# Tuning an antibody against FtsK, swap by swap

The target is a sequence from the Bacillales cell division protein FtsK: MKQEPAHHSSDELLEEVSYFVVHQGSASTSMIQRRYHIGYNRAARLMDMLEERGIVSEAVGTKPRHVLVSEESLEEIYGA

The starting binder is an antibody Fv: VH: EVQLVESGGGLVQPGGSLRLSCAASGFTFSIFVMHWVRQAPGKGLEWVSAITGIKKQTYYADSVKGRFTISRDNSKNTLYLQMNSLRAEDTAVYYCARGNYGDPSSDDYGTVWGQGTLVTVSS VL: DIQMTQSPSSLSASVGDRVTITCQASQDIDDFLNWYQQKPGKAPKLLIYDASNLQTGVPSRFSGSGSGTDFTFTISSLQPEDIATYYCQQDDELPLTFGQGTKVEIK

The predicted pose of the binder on its target:
């Protein structure tokens, strides 16, 4: 059973970033940083959230993450 | 108020070990990337290590890889640095830091540093 | 690793002077560059993030500019309380790296 993230830890970019990485087919902190003009710390936290939700694979050093879900799955996760 | 308080520094001989602690309060510790940064006497800042909040993924500077271990206990709001095989060049003030979030509209905005703890490695 | 080269290593200026510090990255870091102030015996304090954004509560006399590899930090009118060492720091990739610092003094 996957843990849900803490309610207060949500990031307003999380949904948008989820669609972005799924569309790109891979994810890295550098991709997120450059796309949204955010620093390493926020990008790394977003990556942690994506991994916790099963959207991206576990870390292997600093290599790009694999995307584990489809856009359809994201619509189920975020609704509407 | 957000606070970070380091402890565990001291005098140790080369080849020895120390464990540093950083007690966090005033924020949701478990979600933040945490860092150790050190500063040798009279020198500049050097990043040492980072650990992510949720998945606890760890990263190290090459100068400490294999000798230092960063960890955290999210239930105790505490960050740790286990330092083994210490060398004279590890002598520094060690700071724990919560990195800059970079969004002024967020409660998580800004960088927070502890006041540091001194580690002296000397024979 | 990304090397950060600051210039100058130290400077002396009078109260009211414009002070300029430069920072050069060994590779393109976009705008992922922060500026810190450190006073003796204190932890560093963030002044500028993402090359040009002023941290909340930081006086407007501090500013930053640049992108890519070349960055500039400016104090428009130096004040006595600005005596400190200033560091640039990239957060484009790990390991995070700092410039060597610039010591600013009042003459």
């Amino acid at each position: 059973m996957k843990q849900e993230p803490a309610h207060h830890s949500s990031d307003e970019l999380l949904e948008e970033v989820s669609y972005f990485v799924v569309h790109q087919g891979s994810a890295s902190t550098s991709m997120i940083q450059r796309r949204y003009h955010i620093g390493y710390n926020r990008a790394a936290r977003l990556m942690d959230m994506l991994e916790e939700r099963g959207i991206v694979s576990e870390a292997v050093g600093t290599k790009p993450r694999h995307v584990l879900v489809s856009e359809e799955s994201l619509e189920e996760i975020y609704g509407a | 108020e957000v606070q970070l308080v380091e402890s565990g520094g001291g005098l140790v001989q080369p080849g020895g070990s120390l464990r540093l602690s950083c007690a966090a309060s005033g924020f949701t510790f478990s979600i933040f990337v945490m860092h150790w940064v050190r500063q040798a006497p009279g020198k500049g800042l050097e990043w040492v290590s980072a650990i992510t909040g949720i998945k606890k993924q760890t990263y190290y500077a090459d100068s400490v890889k294999g000798r230092f271990t960063i960890s955290r206990d999210n239930s105790k709001n505490t960050l740790y640095l286990q330092m083994n095989s210490l060398r004279a060049e590890d002598t520094a003030v060690y700071y724990c830091a919560r990195g800059n979030y970079g969004d002024p509209s967020s409660d998580d905005y800004g960088t927070v540093w502890g006041q540091g703890t001194l580690v002296t490695v000397s024979s | 690793d990304i090397q950060m080269t600051q210039s100058p290593s130290s400077l002396s200026a009078s109260v009211g002077d414009r002070v300029t510090i430069t920072c050069q990255a060994s590779q393109d870091i976009d705008d992922f560059l922060n500026w810190y102030q450190q006073k003796p015996g204190k932890a560093p304090k963030l002044l500028i993030y993402d090359a040009s954004n002023l941290q909340t509560g930081v006086p407007s006399r501090f500013s930053g500019s640049g992108s890519g590899t070349d960055f500039t930090f400016t104090i428009s009118s130096l004040q006595p309380e600005d005596i400190a060492t200033y560091y640039c720091q990239q957060d484009d990739e790990l390991p995070l790296t700092f410039g060597q610092g610039t010591k600013v003094e009042i003459k």

Numbering runs sequentially along each chain. Binder residues are marked VH or VL, and all others belong to FtsK.

The site is largely helical and highly charged. VH meets Asn41, the basic Arg42 and Arg45, and the acidic Asp48, Glu51 and Glu52. VL covers Gln33, Arg34 and the stretch from His37 to Tyr40.

Every structure and every gain, loss or tie below is computed, not measured. Each variant is built on and compared with the working design, the best so far.

## 1. What does VH I31T/T52D do?

Prediction: Affinity falls sharply, and no reliable pose emerges. Originally, VH Ile31 rests against Arg45 and VH Thr52 hydrogen-bonds to Asp48. An aspartate at VH 52 may repel that acid.

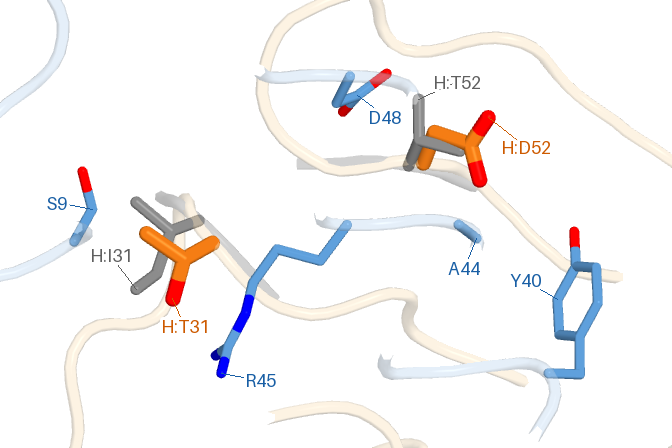
VH I31T/T52D overlaid on the earlier pose near Arg45 and Asp48, with old side chains gray, new ones orange and target residues blue. In every panel, a dashed line is a polar contact in that particular model; only those that persist from model to model count as bonds in the text.

## 2. How does VH H35Y with VL D28Y/D30F fare?

Prediction: The effect is strongly negative, leaving the pose uncertain. The swaps replace VH His35, which hydrogen-bonds to Asn41, and two VL acids near Arg34. Added bulk or lost charge could be responsible.

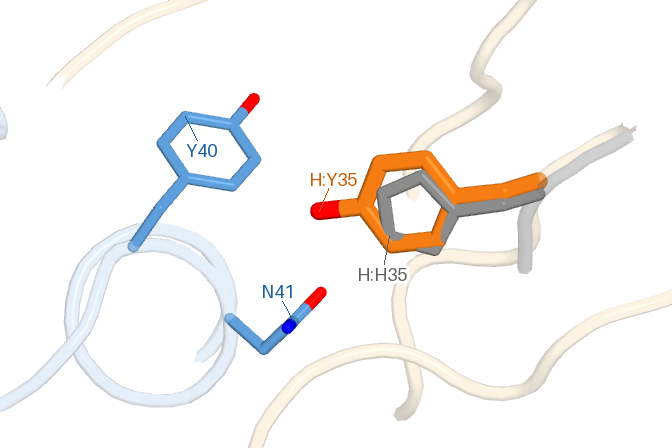
VH H35Y overlaid on the earlier pose beside Tyr40 and Asn41.

## 3. What about VH V33D/H35L?

Prediction: The pair is expected to hurt badly, with no dependable pose. Leucine cannot make VH His35's hydrogen bond, and replacing VH Val33 may bury a charge near Tyr40 and Ala44.

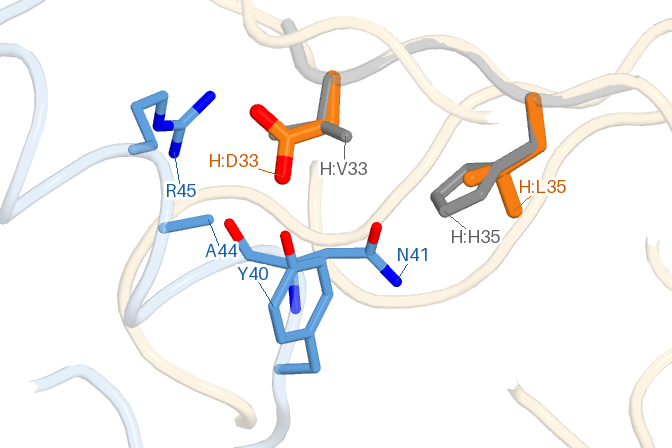
VH V33D/H35L overlaid on the earlier pose near Tyr40, Asn41, Ala44 and Arg45.

## 4. What comes of VH I31D/Y59A with VL D91I?

Prediction: Affinity rises, and this becomes the working design. VH Asp31 still lies against Arg45 but adds a salt bridge, a plausible source of the gain. VH Ala59 gives up the tyrosine's contact with Thr62, and VL Ile91 loses its hold on Gly39 and Tyr40. Meanwhile, VH Gln57 gains hydrogen bonds to Glu51 and Ala59's backbone.

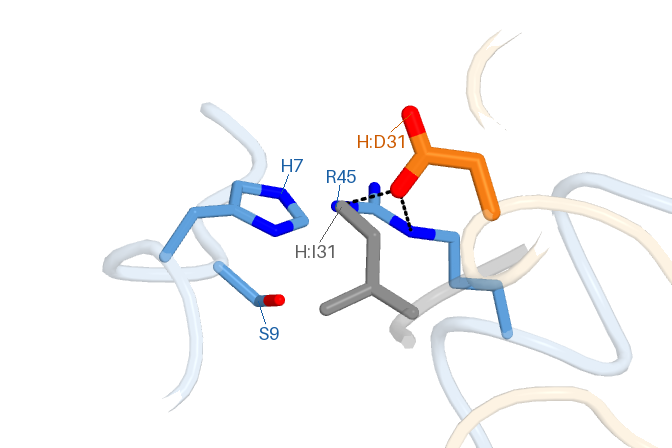
VH I31D with His7, Ser9 and Arg45.

## 5. Where does VH Q57H/P104D with VL I91D lead?

Prediction: The combination is computed to be favorable and is carried forward. The restored VL Asp91 again hydrogen-bonds to Tyr40's backbone. VH His57 keeps the bond to Glu51 but not to Ala59, while VH 104 has no lasting contact either way. VH Tyr101 also gains a bond to Asp11, so credit is hard to assign.

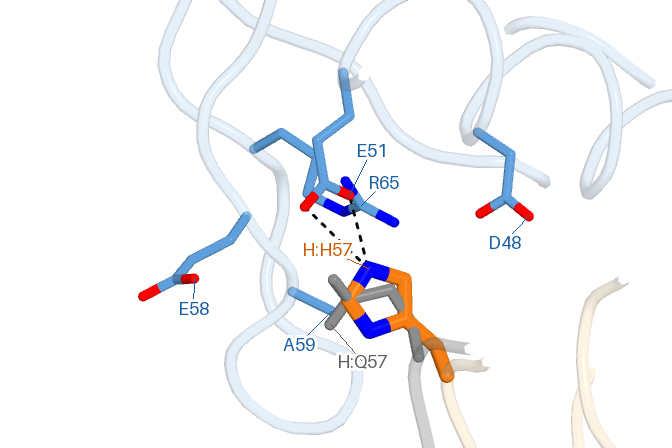
VH Q57H near Glu51 and Ala59.

## 6. What is the effect of VH S30A/G53R/Y101F?

Prediction: It is strongly negative, and the pose becomes unreliable. Phenylalanine lacks the hydroxyl that lets VH Tyr101 bond to Asp11 and Arg45, and arginine may be too large for VH Gly53's spot beside Asp48. VH Ser30 has no stable contact to lose.

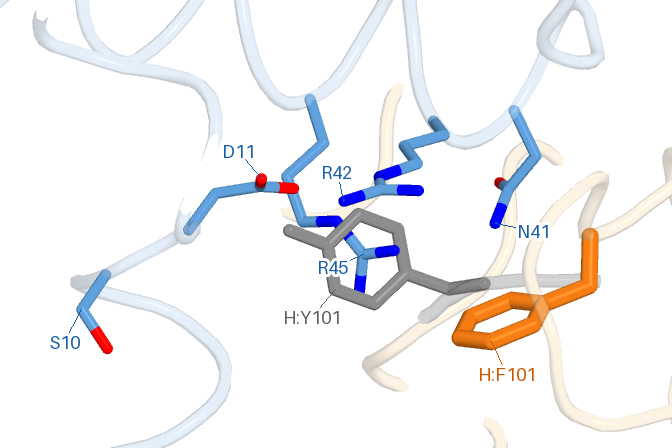
VH Y101F among Asp11, Arg42 and Arg45.

## 7. How about VH I54Y/K55N with VL I29Y?

Prediction: These swaps are expected to reduce affinity greatly. VH Tyr54 loses isoleucine's packing on Asp48. VH Asn55 adds hydrogen bonds there but removes a positive charge from an acidic patch, which may be costly. VL Tyr29 loses a faint contact with Arg34.

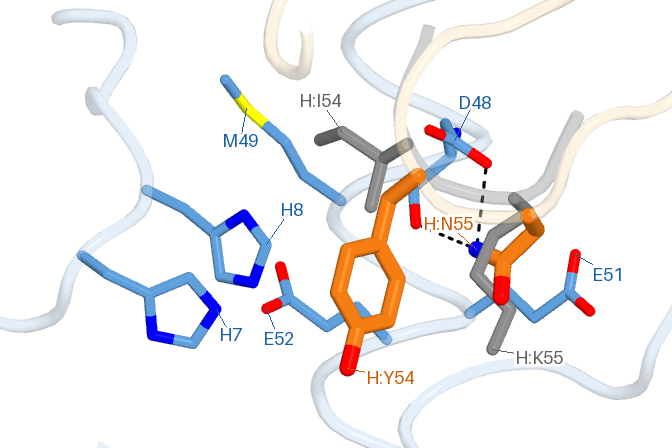
VH I54Y/K55N facing Asp48, Glu51 and Glu52.

## 8. What happens with VH T52I and VL F32M/D92S?

Prediction: Affinity drops steeply. VH Ile52 touches Asp48 but cannot hydrogen-bond to it as threonine does. VL Met32 loses phenylalanine's contact with Arg34, and VL Ser92 trades a salt bridge to that arginine for a backbone bond to Gln33. Any of these could contribute.

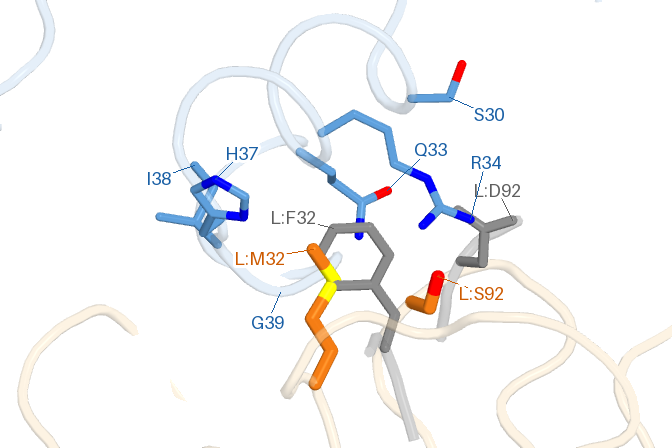
VL F32M/D92S near Gln33, Arg34, His37 and Ile38.

## 9. What does VH T52N with VL D28I/D30P bring?

Prediction: The set is computed to be highly unfavorable. VH Asn52 keeps a hydrogen bond to Asp48, but VH Ile54 and VH Lys55 lose their backbone bonds to it, suggesting that the loop depends on threonine's shape. VL Pro30 packs against Arg34, while VL Ile28 loses a backbone bond there.

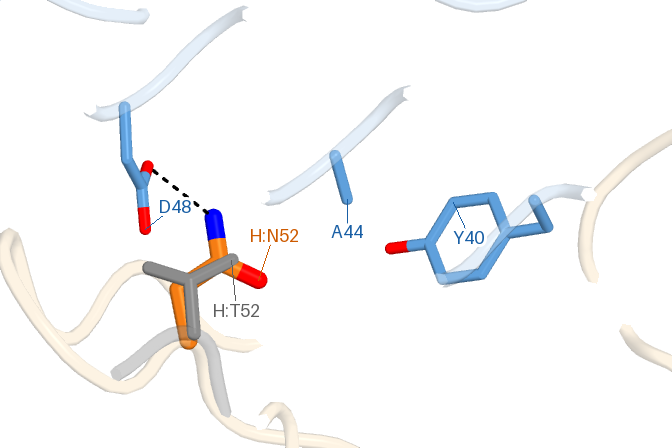
VH T52N beside Tyr40, Ala44 and Asp48.

## 10. How does VH D31I/H57S with VL F32I compare?

Prediction: Affinity is about unchanged, and the working design stays. VH Ile31 gives up the Arg45 salt bridge but touches His8, and VH Ser57 loses the Glu51 bond. VL Ile32 shifts toward Ile38 and Gly39. New VL hydrogen bonds to His37 and Asn41 may offset the losses.

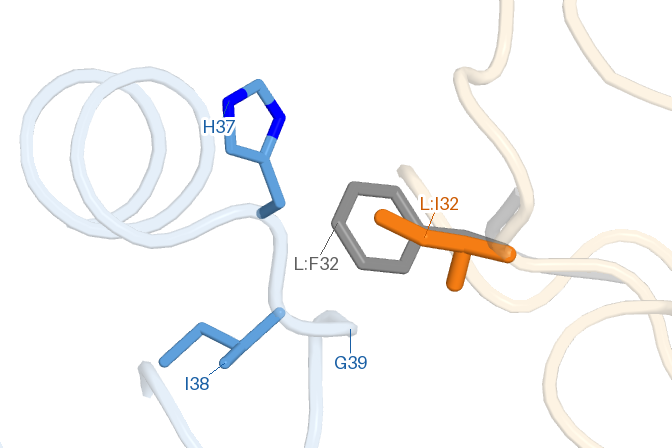
VL F32I near His37, Ile38 and Gly39, with the old binder overlaid on the new pose.

## 11. What follows from VH G53Y with VL I29V?

Prediction: The pair is expected to hurt substantially. Where glycine only grazes Asp48, VH Tyr53 packs against it and bonds to Glu52. VL 29 stays marginal, and VH Tyr101 loses its bond to Arg45. The contacts explain little, though both large replacements for VH Gly53 fare poorly, hinting at loop strain.

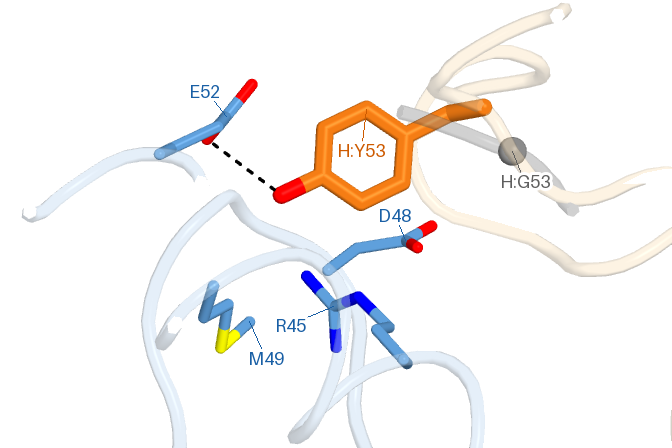
VH G53Y near Asp48 and Glu52.

## 12. What about VH H35Y/G99P/Y101Q?

Prediction: The effect is negative. All three new residues pack against Asn41, and VH Tyr35 preserves the hydrogen bond to it. However, VH Gln101 lacks tyrosine's bonds to Asp11 and Arg45, and VH Asp31 loses its salt bridge. Those losses probably outweigh the extra packing.

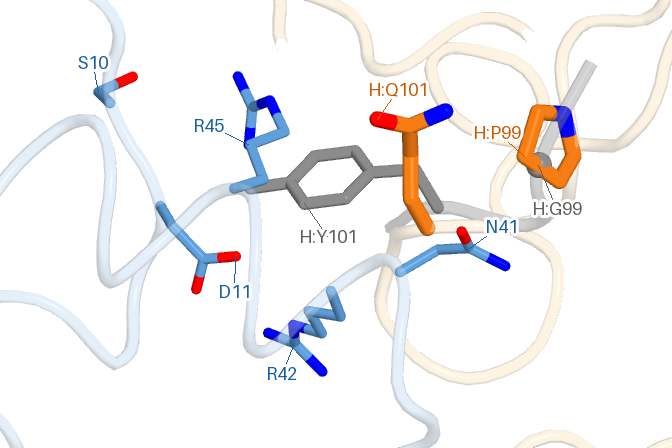
VH G99P/Y101Q near Asp11, Asn41, Arg42 and Arg45.

## 13. What does VL F32M/D92L do?

Prediction: It is expected to enhance affinity and becomes the working design. VL Leu92 replaces a salt bridge with packing on Ser30, Gln33 and Arg34, plus a backbone bond to Gln33. VL Asp30 now pairs with Arg34, apparently covering for the lost acid. VL Met32 keeps Gln33 and Arg34 but releases His37 and Ile38. Variant 8 also carries F32M, so its neighbors and the other swaps evidently matter.

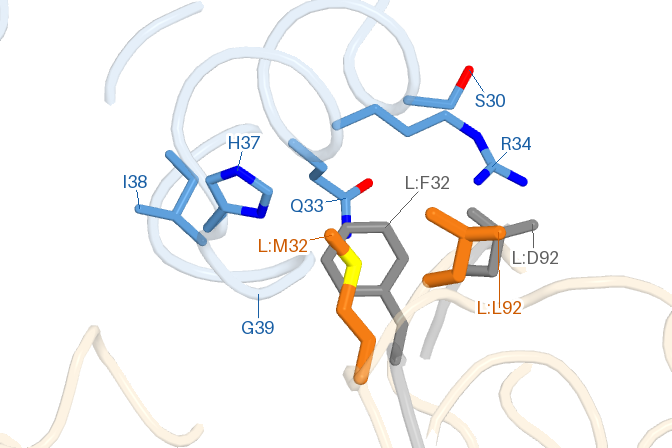
VL F32M/D92L beside Ser30, Gln33 and Arg34.

## 14. How does VH D31Y/I54F with VL D91Y fare?

Prediction: Affinity falls a long way. VH Tyr31 trades the Arg45 salt bridge for contacts with Pro5 through His8, and VH Phe54 moves its packing from Asp48 to His8 and Glu52. VL Tyr91 loses the Gln33 bond. Touching the possibly flexible N-terminal loop seems poor compensation.

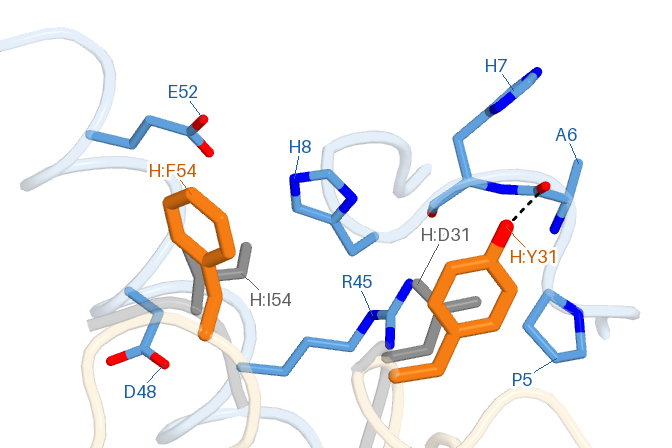
VH D31Y/I54F near Pro5 through His8, Arg45, Asp48 and Glu52.

## 15. What comes of VH D31L/H35F with VL L92D?

Prediction: The effect is large and negative. VH Leu31 loses the salt bridge and leans toward His7 and His8, and VH Phe35 cannot hydrogen-bond to Asn41. VL Asp92 regains its Arg34 salt bridge at the expense of leucine's packing. VH Tyr101 also loses its bonds to Asp11 and Arg45, so the cost may be widely shared.

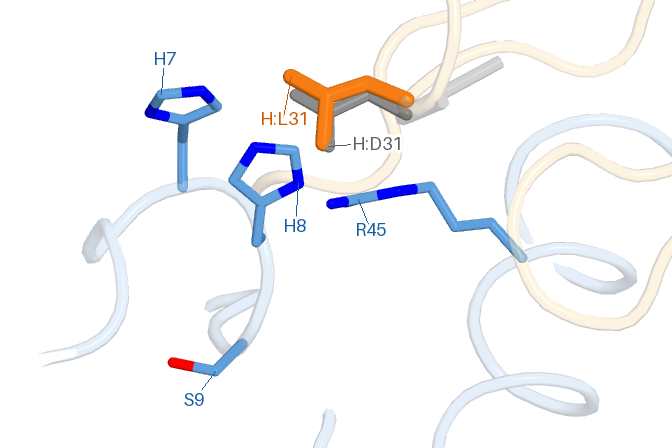
VH D31L near His7, His8 and Arg45.

## 16. What happens with VH K55F/G110E and VL N53S?

Prediction: The effect is roughly neutral, so the swaps are not kept. VH Phe55 retains lysine's backbone bond to Asp48 and its packing, and reaches Glu52 too. Positive charge here thus looks dispensable, which weakens that explanation for variant 7. The other two positions make no lasting contact.

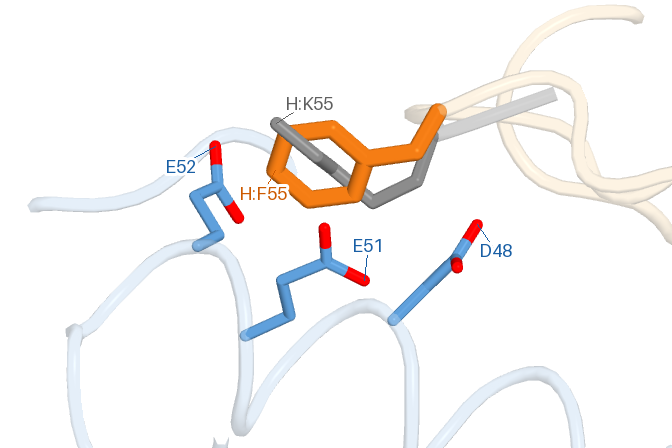
VH K55F against Asp48, Glu51 and Glu52.

## 17. Where does VH H57R with VL L92F lead?

Prediction: The pair is computed to be unfavorable. VH Arg57 turns histidine's Glu51 hydrogen bond into a salt bridge and adds another to Glu58, but it approaches the like-charged Arg65. VL Phe92 loses leucine's packing on Ser30, Gln33 and Arg34. Either drawback could outweigh the new bridges.

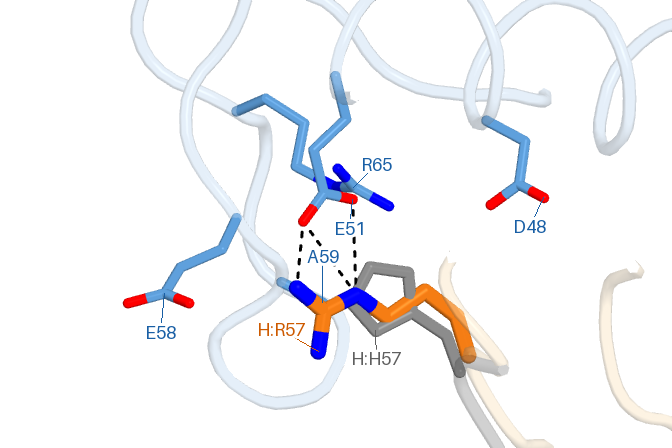
VH H57R among Glu51, Glu58, Ala59 and Arg65.

## What this target wants

Variant 13 is the best overall, combining VH I31D/Q57H/Y59A/P104D with VL F32M/D92L. Its modelled interface is confident, and its predicted affinity is far above the start's.

Its sequence is: VH: EVQLVESGGGLVQPGGSLRLSCAASGFTFSDFVMHWVRQAPGKGLEWVSAITGIKKHTAYADSVKGRFTISRDNSKNTLYLQMNSLRAEDTAVYYCARGNYGDDSSDDYGTVWGQGTLVTVSS VL: DIQMTQSPSSLSASVGDRVTITCQASQDIDDMLNWYQQKPGKAPKLLIYDASNLQTGVPSRFSGSGSGTDFTFTISSLQPEDIATYYCQQDLELPLTFGQGTKVEIK

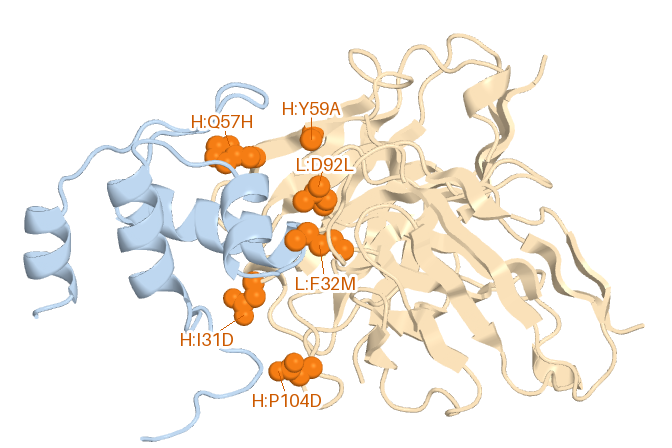
The final complex, with FtsK pale blue, the binder pale orange and side chains that differ from the start as orange spheres.

Since swaps always come in groups, preferences at single positions are inferences. Around Asp48, the predictions favor a compact loop with threonine at VH 52, glycine at VH 53 and isoleucine at VH 54. They also favor hydrogen bonds from VH His35 to Asn41 and from VH Tyr101 to Asp11 and Arg45. Every variant that alters one of these five positions loses predicted affinity.

Aspartate at VH 31 suits Arg45 and histidine at VH 57 suits Glu51, although both positions seem more forgiving, as does VH 55. On the VL side, the predictions favor Asp91 by Tyr40, Met32 and Leu92 packing around Gln33 and Arg34, and Asp30 supplying the countercharge.

They argue against aromatics at VH 53 and 54, stripping the VL acids at 28 and 30 together, and trading central hydrogen bonds for extra contact at the rim.